Q: The target is a DUF1381 domain-containing protein from Staphylococcus: MAKEVIGRNERVILVQVNTKTGDERALYKDDYGGGFQPTTNVAAATDFETKEKADKLAEMLNMLYSMTGNVFKAHSVSEVVERKFLDKELTDNVEKENETTERDTNS

The starting nanobody is: QLQLVESGGGLVQAGGSLRLSCTASGSTYGMGWFRQGPGKEREFVAVIPVSFGDTYYVDSVKGRFTISRDNAKNTLYLQMNSLKSEDTAVYYCAAARQRGHEEYLYWGKGTRVTVSS

Structure prediction before any mutation:
């Protein structure tokens, strides 16, 4: 059972950018080949936990990418996913308990 | 899937030489050597372009190591001379391969080099 379905979850991932086309891909560690591969499935991205760990790997990747024409760059990226119940009663109670400040109303 | 197989590691005395090889199962674009010493993070050693461009080395191996490749055999080499104890590490071959609008990176399993005093 997932312990953190509802709420805020944060990850640090790597994104490969094709500087010629603008295409973006998350990077995941390939269990079979031992490398880092592009994917459009962001959920499959490897979680590096910290910017420091992600940046060290990005530096290594970017060294190799530079040898193939400098078209691709790897970047560390903060991912934040927030999930909330849509039940108005539960949502209203949480907002009242956690926020008592005046805020702009949004539609 | 691209496979990379390293060989040539072993035990060698300080001041000695070793030549590492890495054979790829298919064509590649950029290739390089990385290493991971005991208790250390993996670090860059040398990279070589497929075509236009210069080779590049980490400062600690400059003048002692030479990266080269034989494209007809899909084989990457690292000639390591004047070896020092701090060169003790697992050496990994890495290759980049472009497919469409994406770049794929592959690593070998590594070959161990131990430099004794």
């Amino acid at each position: 059972m997932a312990k953190e379905v509802i709420g805020r979850n944060e990850r640090v991932i790597l994104v490969q950018v094709n500087t010629k086309t603008g295409d973006e891909r998350a990077l995941y560690k390939d269990d079979y080949g031992g490398g880092f591969q592009p994917t459009t499935n962001v959920a499959a991205a490897t979680d590096f936990e910290t910017k420091e760990k992600a940046d060290k790997l990005a530096e290594m990747l970017n060294m190799l990418y530079s040898m193939t024409g400098n078209v691709f760059k790897a970047h560390s990226v903060s991912e934040v996913v927030e999930r909330k119940f849509l039940d108005k009663e539960l949502t209203d109670n949480v907002e009242k308990e956690n926020e008592t400040t005046e805020r702009d109303t949004n539609s | 899937q691209l496979q990379l197989v390293e060989s040539g590691g072993g035990l060698v005395q300080a001041g000695g030489s070793l030549r590492l090889s890495c054979t790829a199962s298919g064509s590649t674009y950029g290739m390089g050597w990385f290493r991971q010493g005991p208790g250390k993070e993996r670090e860059f050693v040398a990279v070589i372009p497929v075509s236009f461009g210069d080779t590049y080395y980490v400062d600690s191996v400059k003048g002692r190591f030479t990266i080269s490749r034989d494209n007809a055999k899909n084989t990457l080499y690292l000639q390591m001379n004047s070896l020092k104890s701090e060169d003790t590490a697992v050496y990994y071959c890495a290759a980049a391969r472009q497919r469409g609008h994406e770049e794929y990176l592959y690593w070998g399993k590594g070959t161990r080099v131990t430099v004794s005093s």

How does it sit on the target?

A: The structures are modeled, so read every effect on binding as a prediction, not a measurement. Numbering is sequential along each chain, with no antibody scheme.

The nanobody's framework residues F34, R42, F44, V47 and Y56 cover a helical, hydrophobic patch of target M60, M63, L64 and M67, while its E41 forms a salt bridge with target K56. Its third binding loop, CDR3, reaches between that helix and the target's strands, making backbone hydrogen bonds to target Q16, N18, F36 and Q37.

Q: What does P49→N do, in the nanobody's CDR2?

A: Computed binding goes down. Proline only grazes target M67, and the asparagine design cannot be placed reliably, so the contacts offer no explanation.

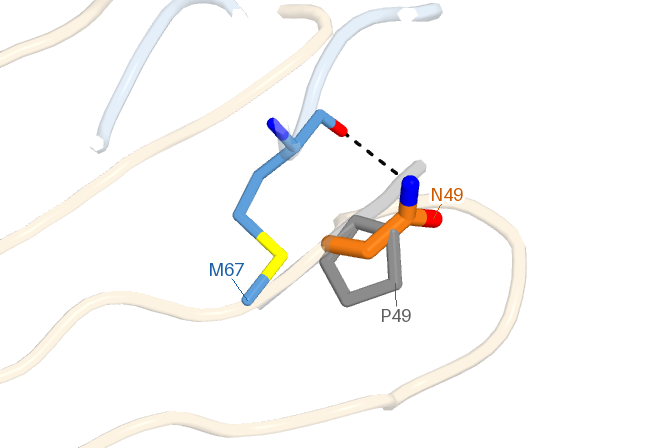
P49→N near target M67, with the old side chain gray, the new one orange and target residues blue. Throughout, dashed lines are the polar contacts of just the one model drawn; a bond that most other predictions lack is treated as absent in the text.

Q: How about L105→F, in CDR3?

A: It is predicted to be advantageous, and this design becomes the parent sequence, the one that receives further swaps. Like leucine, phenylalanine lies against target L61 and L64 and holds F36 and Q37 through backbone hydrogen bonds. It also packs against target G35 and F36, suggesting that the larger ring better fills the space between helix and strand.

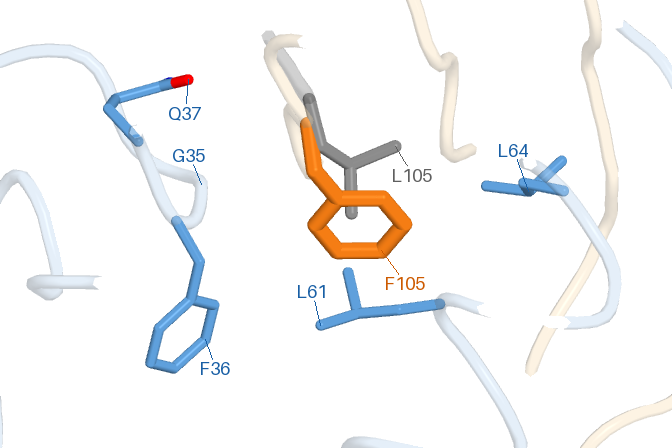
L105→F among target G35, F36, Q37, L61 and L64.

Q: And I48→L + Y56→F, on either side of CDR2?

A: The calculation disfavors the pair. Isoleucine brushes target M67, whereas leucine makes no lasting contact. Phenylalanine keeps tyrosine's packing with target M63 and M67 but lacks its hydroxyl. These small differences do not single out either swap.

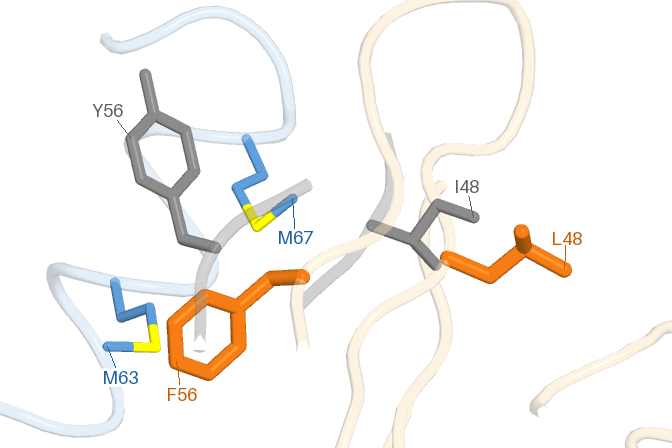
I48→L + Y56→F beside target M63 and M67.

Q: What happens with P49→I?

A: It is predicted to be severely damaging. Proline rests against target M67 in the parent sequence, while the isoleucine design has no dependable placement. Proline's ring may help shape the loop here, though the contacts cannot confirm that.

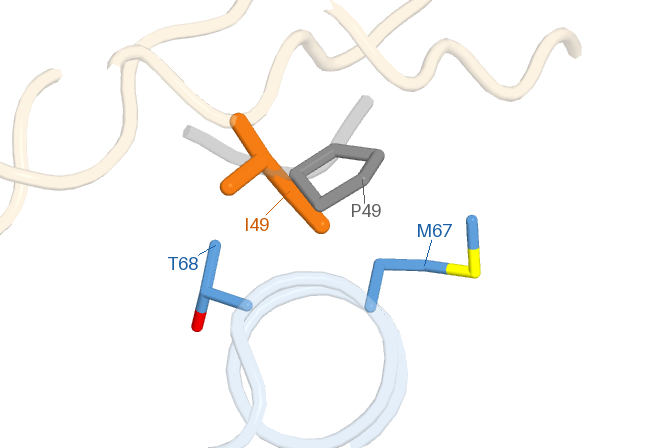
P49→I near target M67 and T68.

Q: Back in CDR3, what about H101→M?

A: Computed binding falls. Both side chains touch target T21, but histidine's backbone hydrogen bond to target N18 is missing with methionine. A flexible, nonpolar chain probably suits this polar edge less well.

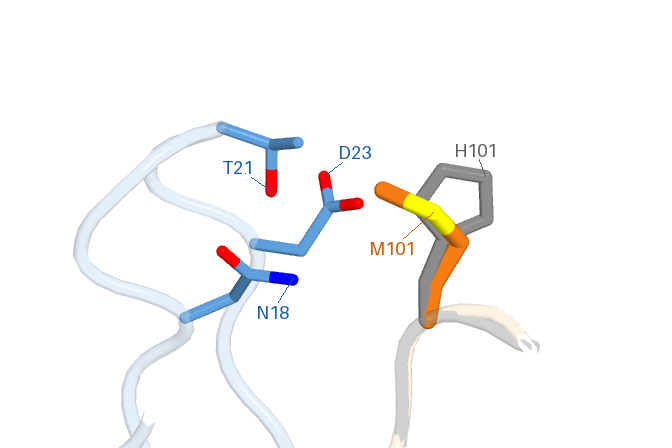
H101→M with target N18, T21 and D23.

Q: How does E103→P fare, in the same loop?

A: It is strongly disfavored by the calculation. Glutamate packs against target Y65, T68 and F72, hydrogen-bonds to T68, and has a backbone hydrogen bond to Q16. No reliable complex emerges with proline, which restricts the backbone and lacks an amide hydrogen; either could upset this stretch.

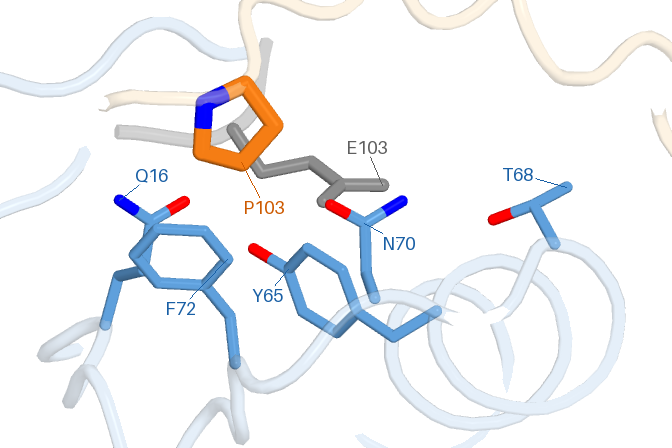
E103→P with target Q16, Y65, T68 and F72.

Q: What about Y56→K + E102→D?

A: Together they are predicted to be damaging. Lysine keeps tyrosine's contact with target M67 but loses M63, and brings charge to a greasy patch. In CDR3, the shorter aspartate retains glutamate's salt bridge to target R25 and its packing with R25 and P38. The lysine is a plausible cause, but neither swap is isolated.

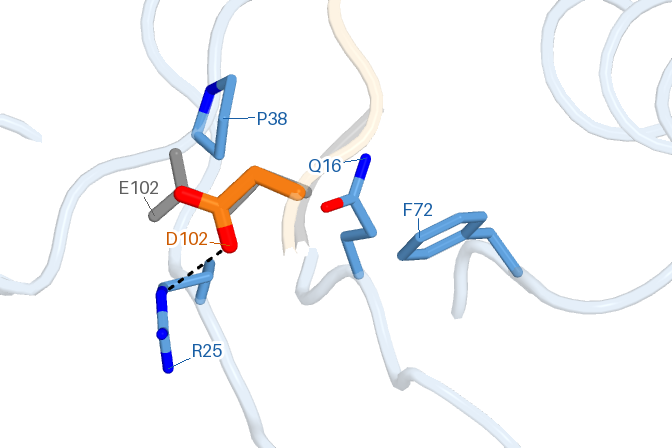
E102→D with target Q16, R25, P38 and F72.

Q: And E103→S?

A: Computed binding goes up sharply, and serine joins F105 in the parent sequence. It keeps the backbone hydrogen bond to target Q16 and the packing with Y65 and F72, while giving up glutamate's contacts with T68. Elsewhere, binder Y29 gains target Y65 and M67, and binder F34 loses target L64. A small, uncharged residue may leave room for Y29 to settle against the helix.

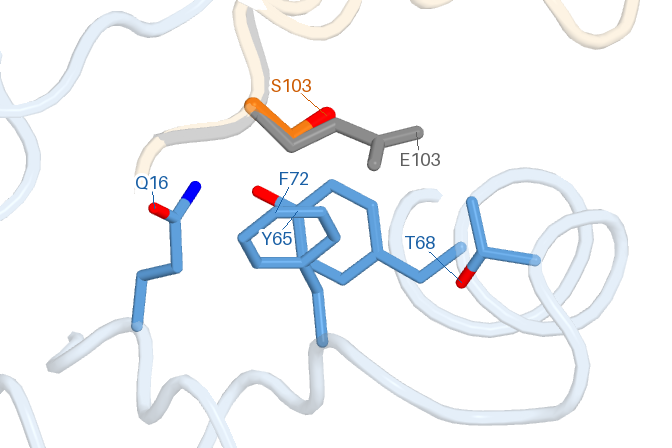
E103→S with target Q16, Y65, T68 and F72.

Q: What does Y29→Q do, in CDR1?

A: The calculation disfavors it. Tyrosine spans target Y65, M67 and T68, but glutamine reaches only T68. The broad ring appears to cover helix surface that a slender polar chain cannot.

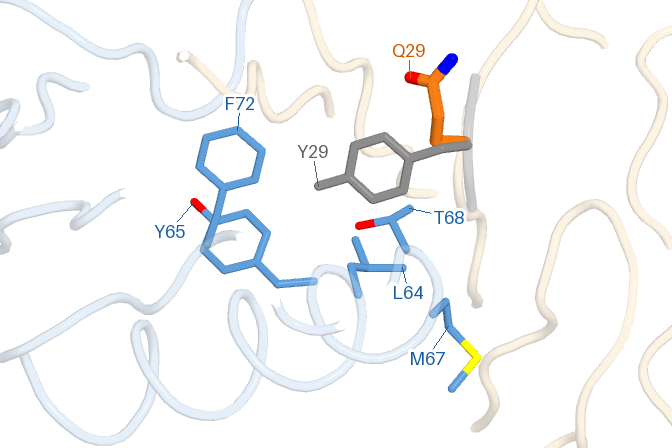
Y29→Q beside target Y65, M67 and T68.

Q: How about H101→G?

A: Computed binding drops steeply. In this parent sequence, histidine touches target T21 and hydrogen-bonds to D23. Glycine loses both, though the backbone bond to target N18 survives. That points to the side chain mattering, and glycine may also loosen the loop.

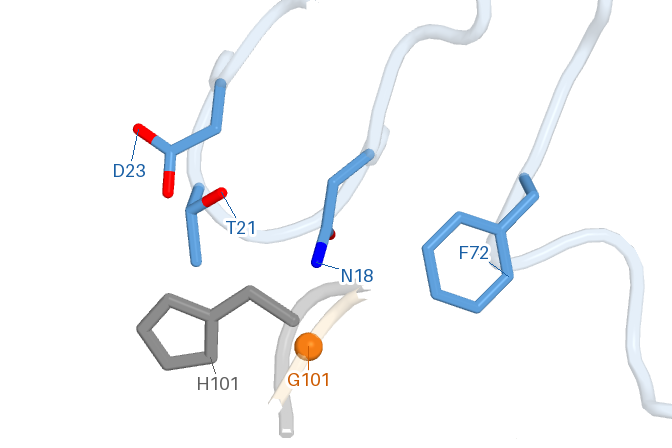
H101→G with target N18, T21, D23 and F72.

Q: What comes of P49→N + Q98→R, in CDR2 and CDR3?

A: The pair is favored by the calculation, and both swaps enter the parent sequence. Asparagine keeps proline's packing with target M67 and adds a hydrogen bond to its backbone. Arginine, like glutamine, lies against target F72. Binder W107 gains target G35 and loses L57, while binder V47 loses target M63.

The new hydrogen bond could help, as could arginine's affinity for aromatic rings in the model, but neither swap can take the credit alone. P49→N by itself is disfavored in the starting design, so its effect may depend on the other swaps.

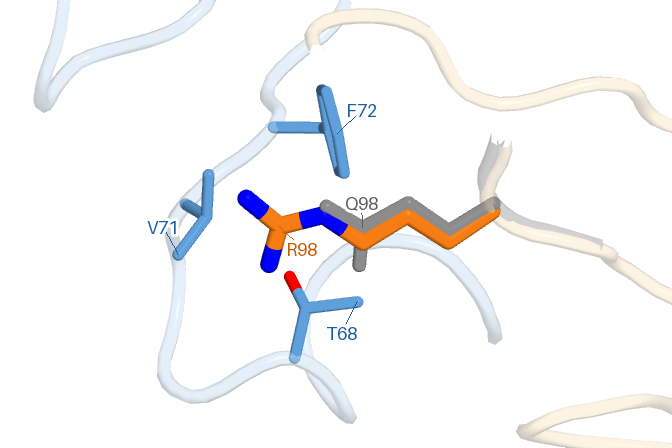
Q98→R near target T68, V71 and F72.

Q: And F105→G?

A: It is predicted to be highly damaging. Phenylalanine sits against target L61 and L64 with backbone bonds to F36 and Q37; with glycine, the binding arrangement is uncertain. Removing the ring probably empties a hydrophobic space and lets the backbone wander.

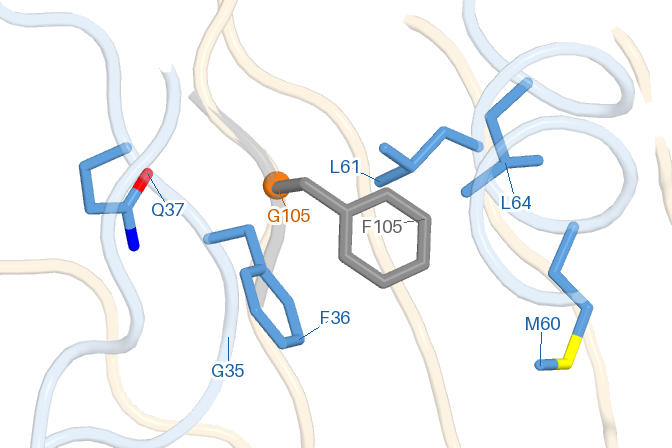
F105→G laid onto the parent sequence's pose, with target F36, Q37, L61 and L64.

Q: What about Y29→E?

A: Computed binding goes down. Glutamate keeps target T68 but loses Y65 and M67, just as glutamine does, so the missing ring is a likelier cause than charge alone. Binder Y56 and F105 gain target M63 and F36 respectively, while binder A96 and W107 lose target L64 and G35.

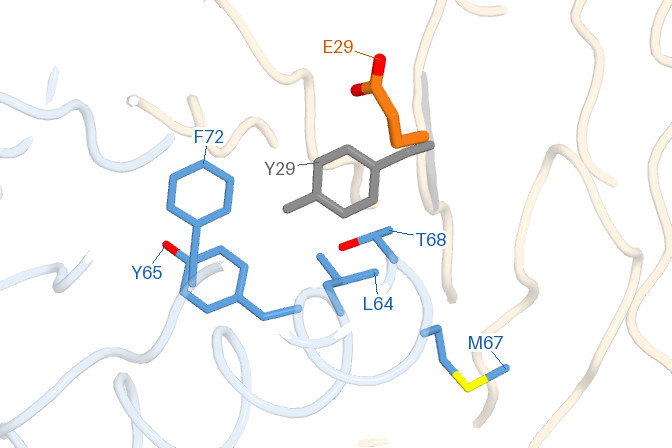
Y29→E beside target Y65, M67 and T68.

Q: How does G30→I + H101→T fare?

A: The calculation strongly disfavors this design. In CDR1, glycine only skims target L64 and M67, whereas isoleucine presses against L64 and T68. Meanwhile binder Y29 loses target Y65 and M67, and binder A96 loses target L64, which suggests crowding. Threonine keeps histidine's hydrogen bond to target D23 but loses N18 and T21. Either swap, or both, could be responsible.

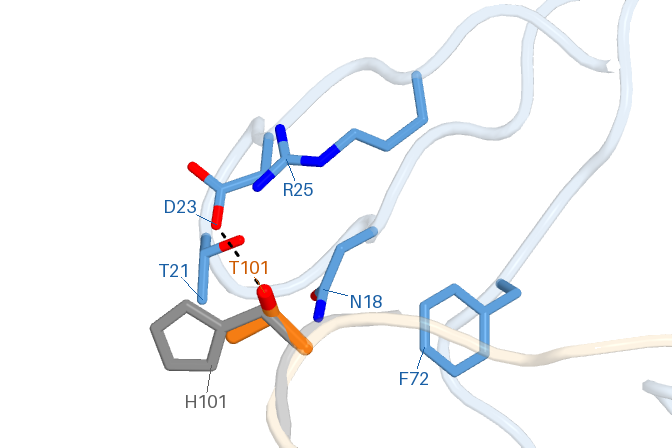
H101→T with target N18, T21, D23 and R25.

Q: What does R98→L do?

A: It is predicted to be damaging. Leucine still touches target F72, so the local contacts do not explain the result. Elsewhere, binder Y29 loses target Y65, although binder Y56 and F105 gain target M67 and F36. Arginine's length or charge may suit this spot better than a plain hydrocarbon.

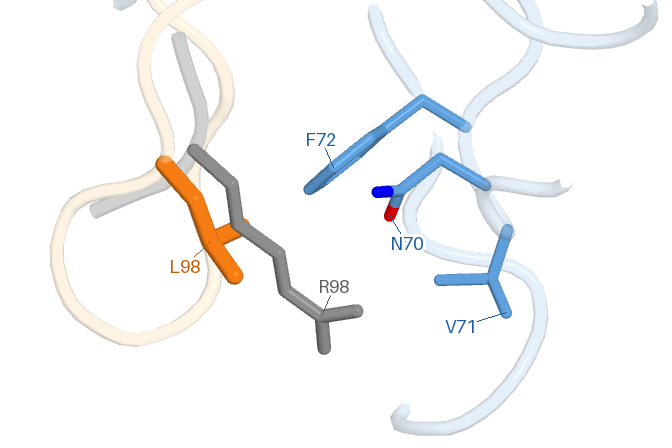
R98→L near target N70, V71 and F72.

Q: And Y29→D + R98→V?

A: Computed binding declines. Aspartate keeps only target T68 from tyrosine's contacts, while valine, like arginine, meets target F72. Binder V47 and Y56 gain target M63 and binder F105 gains target F36, but binder W107 loses target G35. The result fits the single swaps at both positions, though the cost cannot be divided between them.

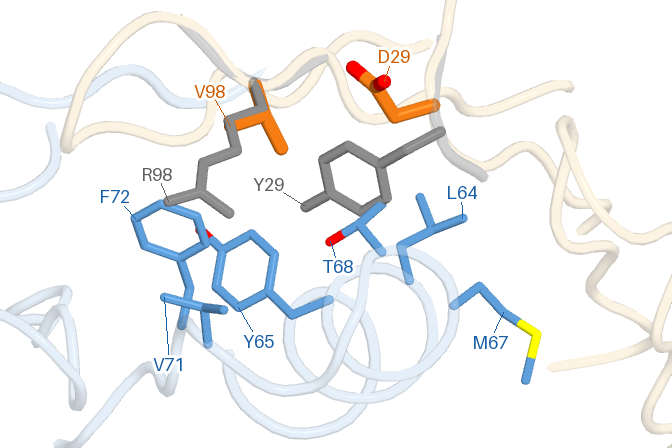
Y29→D + R98→V with target Y65, M67, T68 and F72.

Q: Which design comes out best overall?

A: The one carrying P49→N + Q98→R + E103→S + L105→F. Its computed binding is far better than the start's, and its interface is modeled with confidence.

Its sequence is: QLQLVESGGGLVQAGGSLRLSCTASGSTYGMGWFRQGPGKEREFVAVINVSFGDTYYVDSVKGRFTISRDNAKNTLYLQMNSLKSEDTAVYYCAAARRRGHESYFYWGKGTRVTVSS

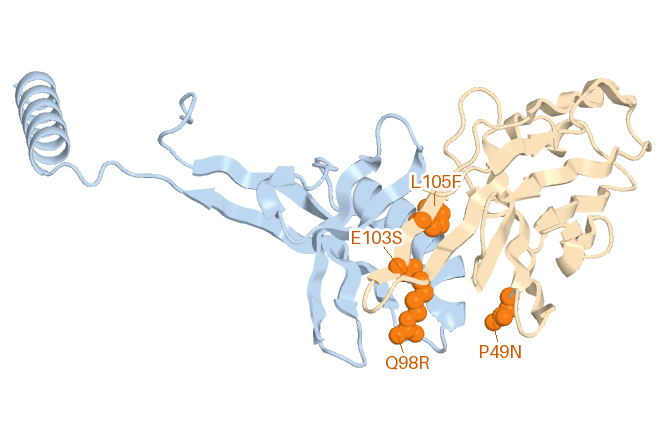
The whole final complex, with the target pale blue, the nanobody pale orange and side chains that differ from the start as orange spheres.

Q: So what does this target want from a binder?

A: The predictions favor broad hydrophobic cover of its helix. That means an aromatic ring at binder 105 against target L61 and L64, and tyrosine at binder 29 across target Y65, M67 and T68. Binder F34, F44, V47 and W107 add to that cover, though no swap tests them.

Along the target's strands, they favor a CDR3 that keeps its backbone hydrogen bonds, with small serine at 103 and histidine at 101 facing target N18, T21 and D23. Binder E41 and E102 supply acidic partners for target K56 and R25. Binder N49 and R98 are favored together, beside target M67 and F72.

The calculation disfavors proline at binder 103, glycine at 101 or 105, methionine at 101, isoleucine at 49, leucine at 98, and trading the ring at 29 for an amide or acid. Bulk at binder 30 and charge at 56 also look unpromising, though each appears only alongside another swap.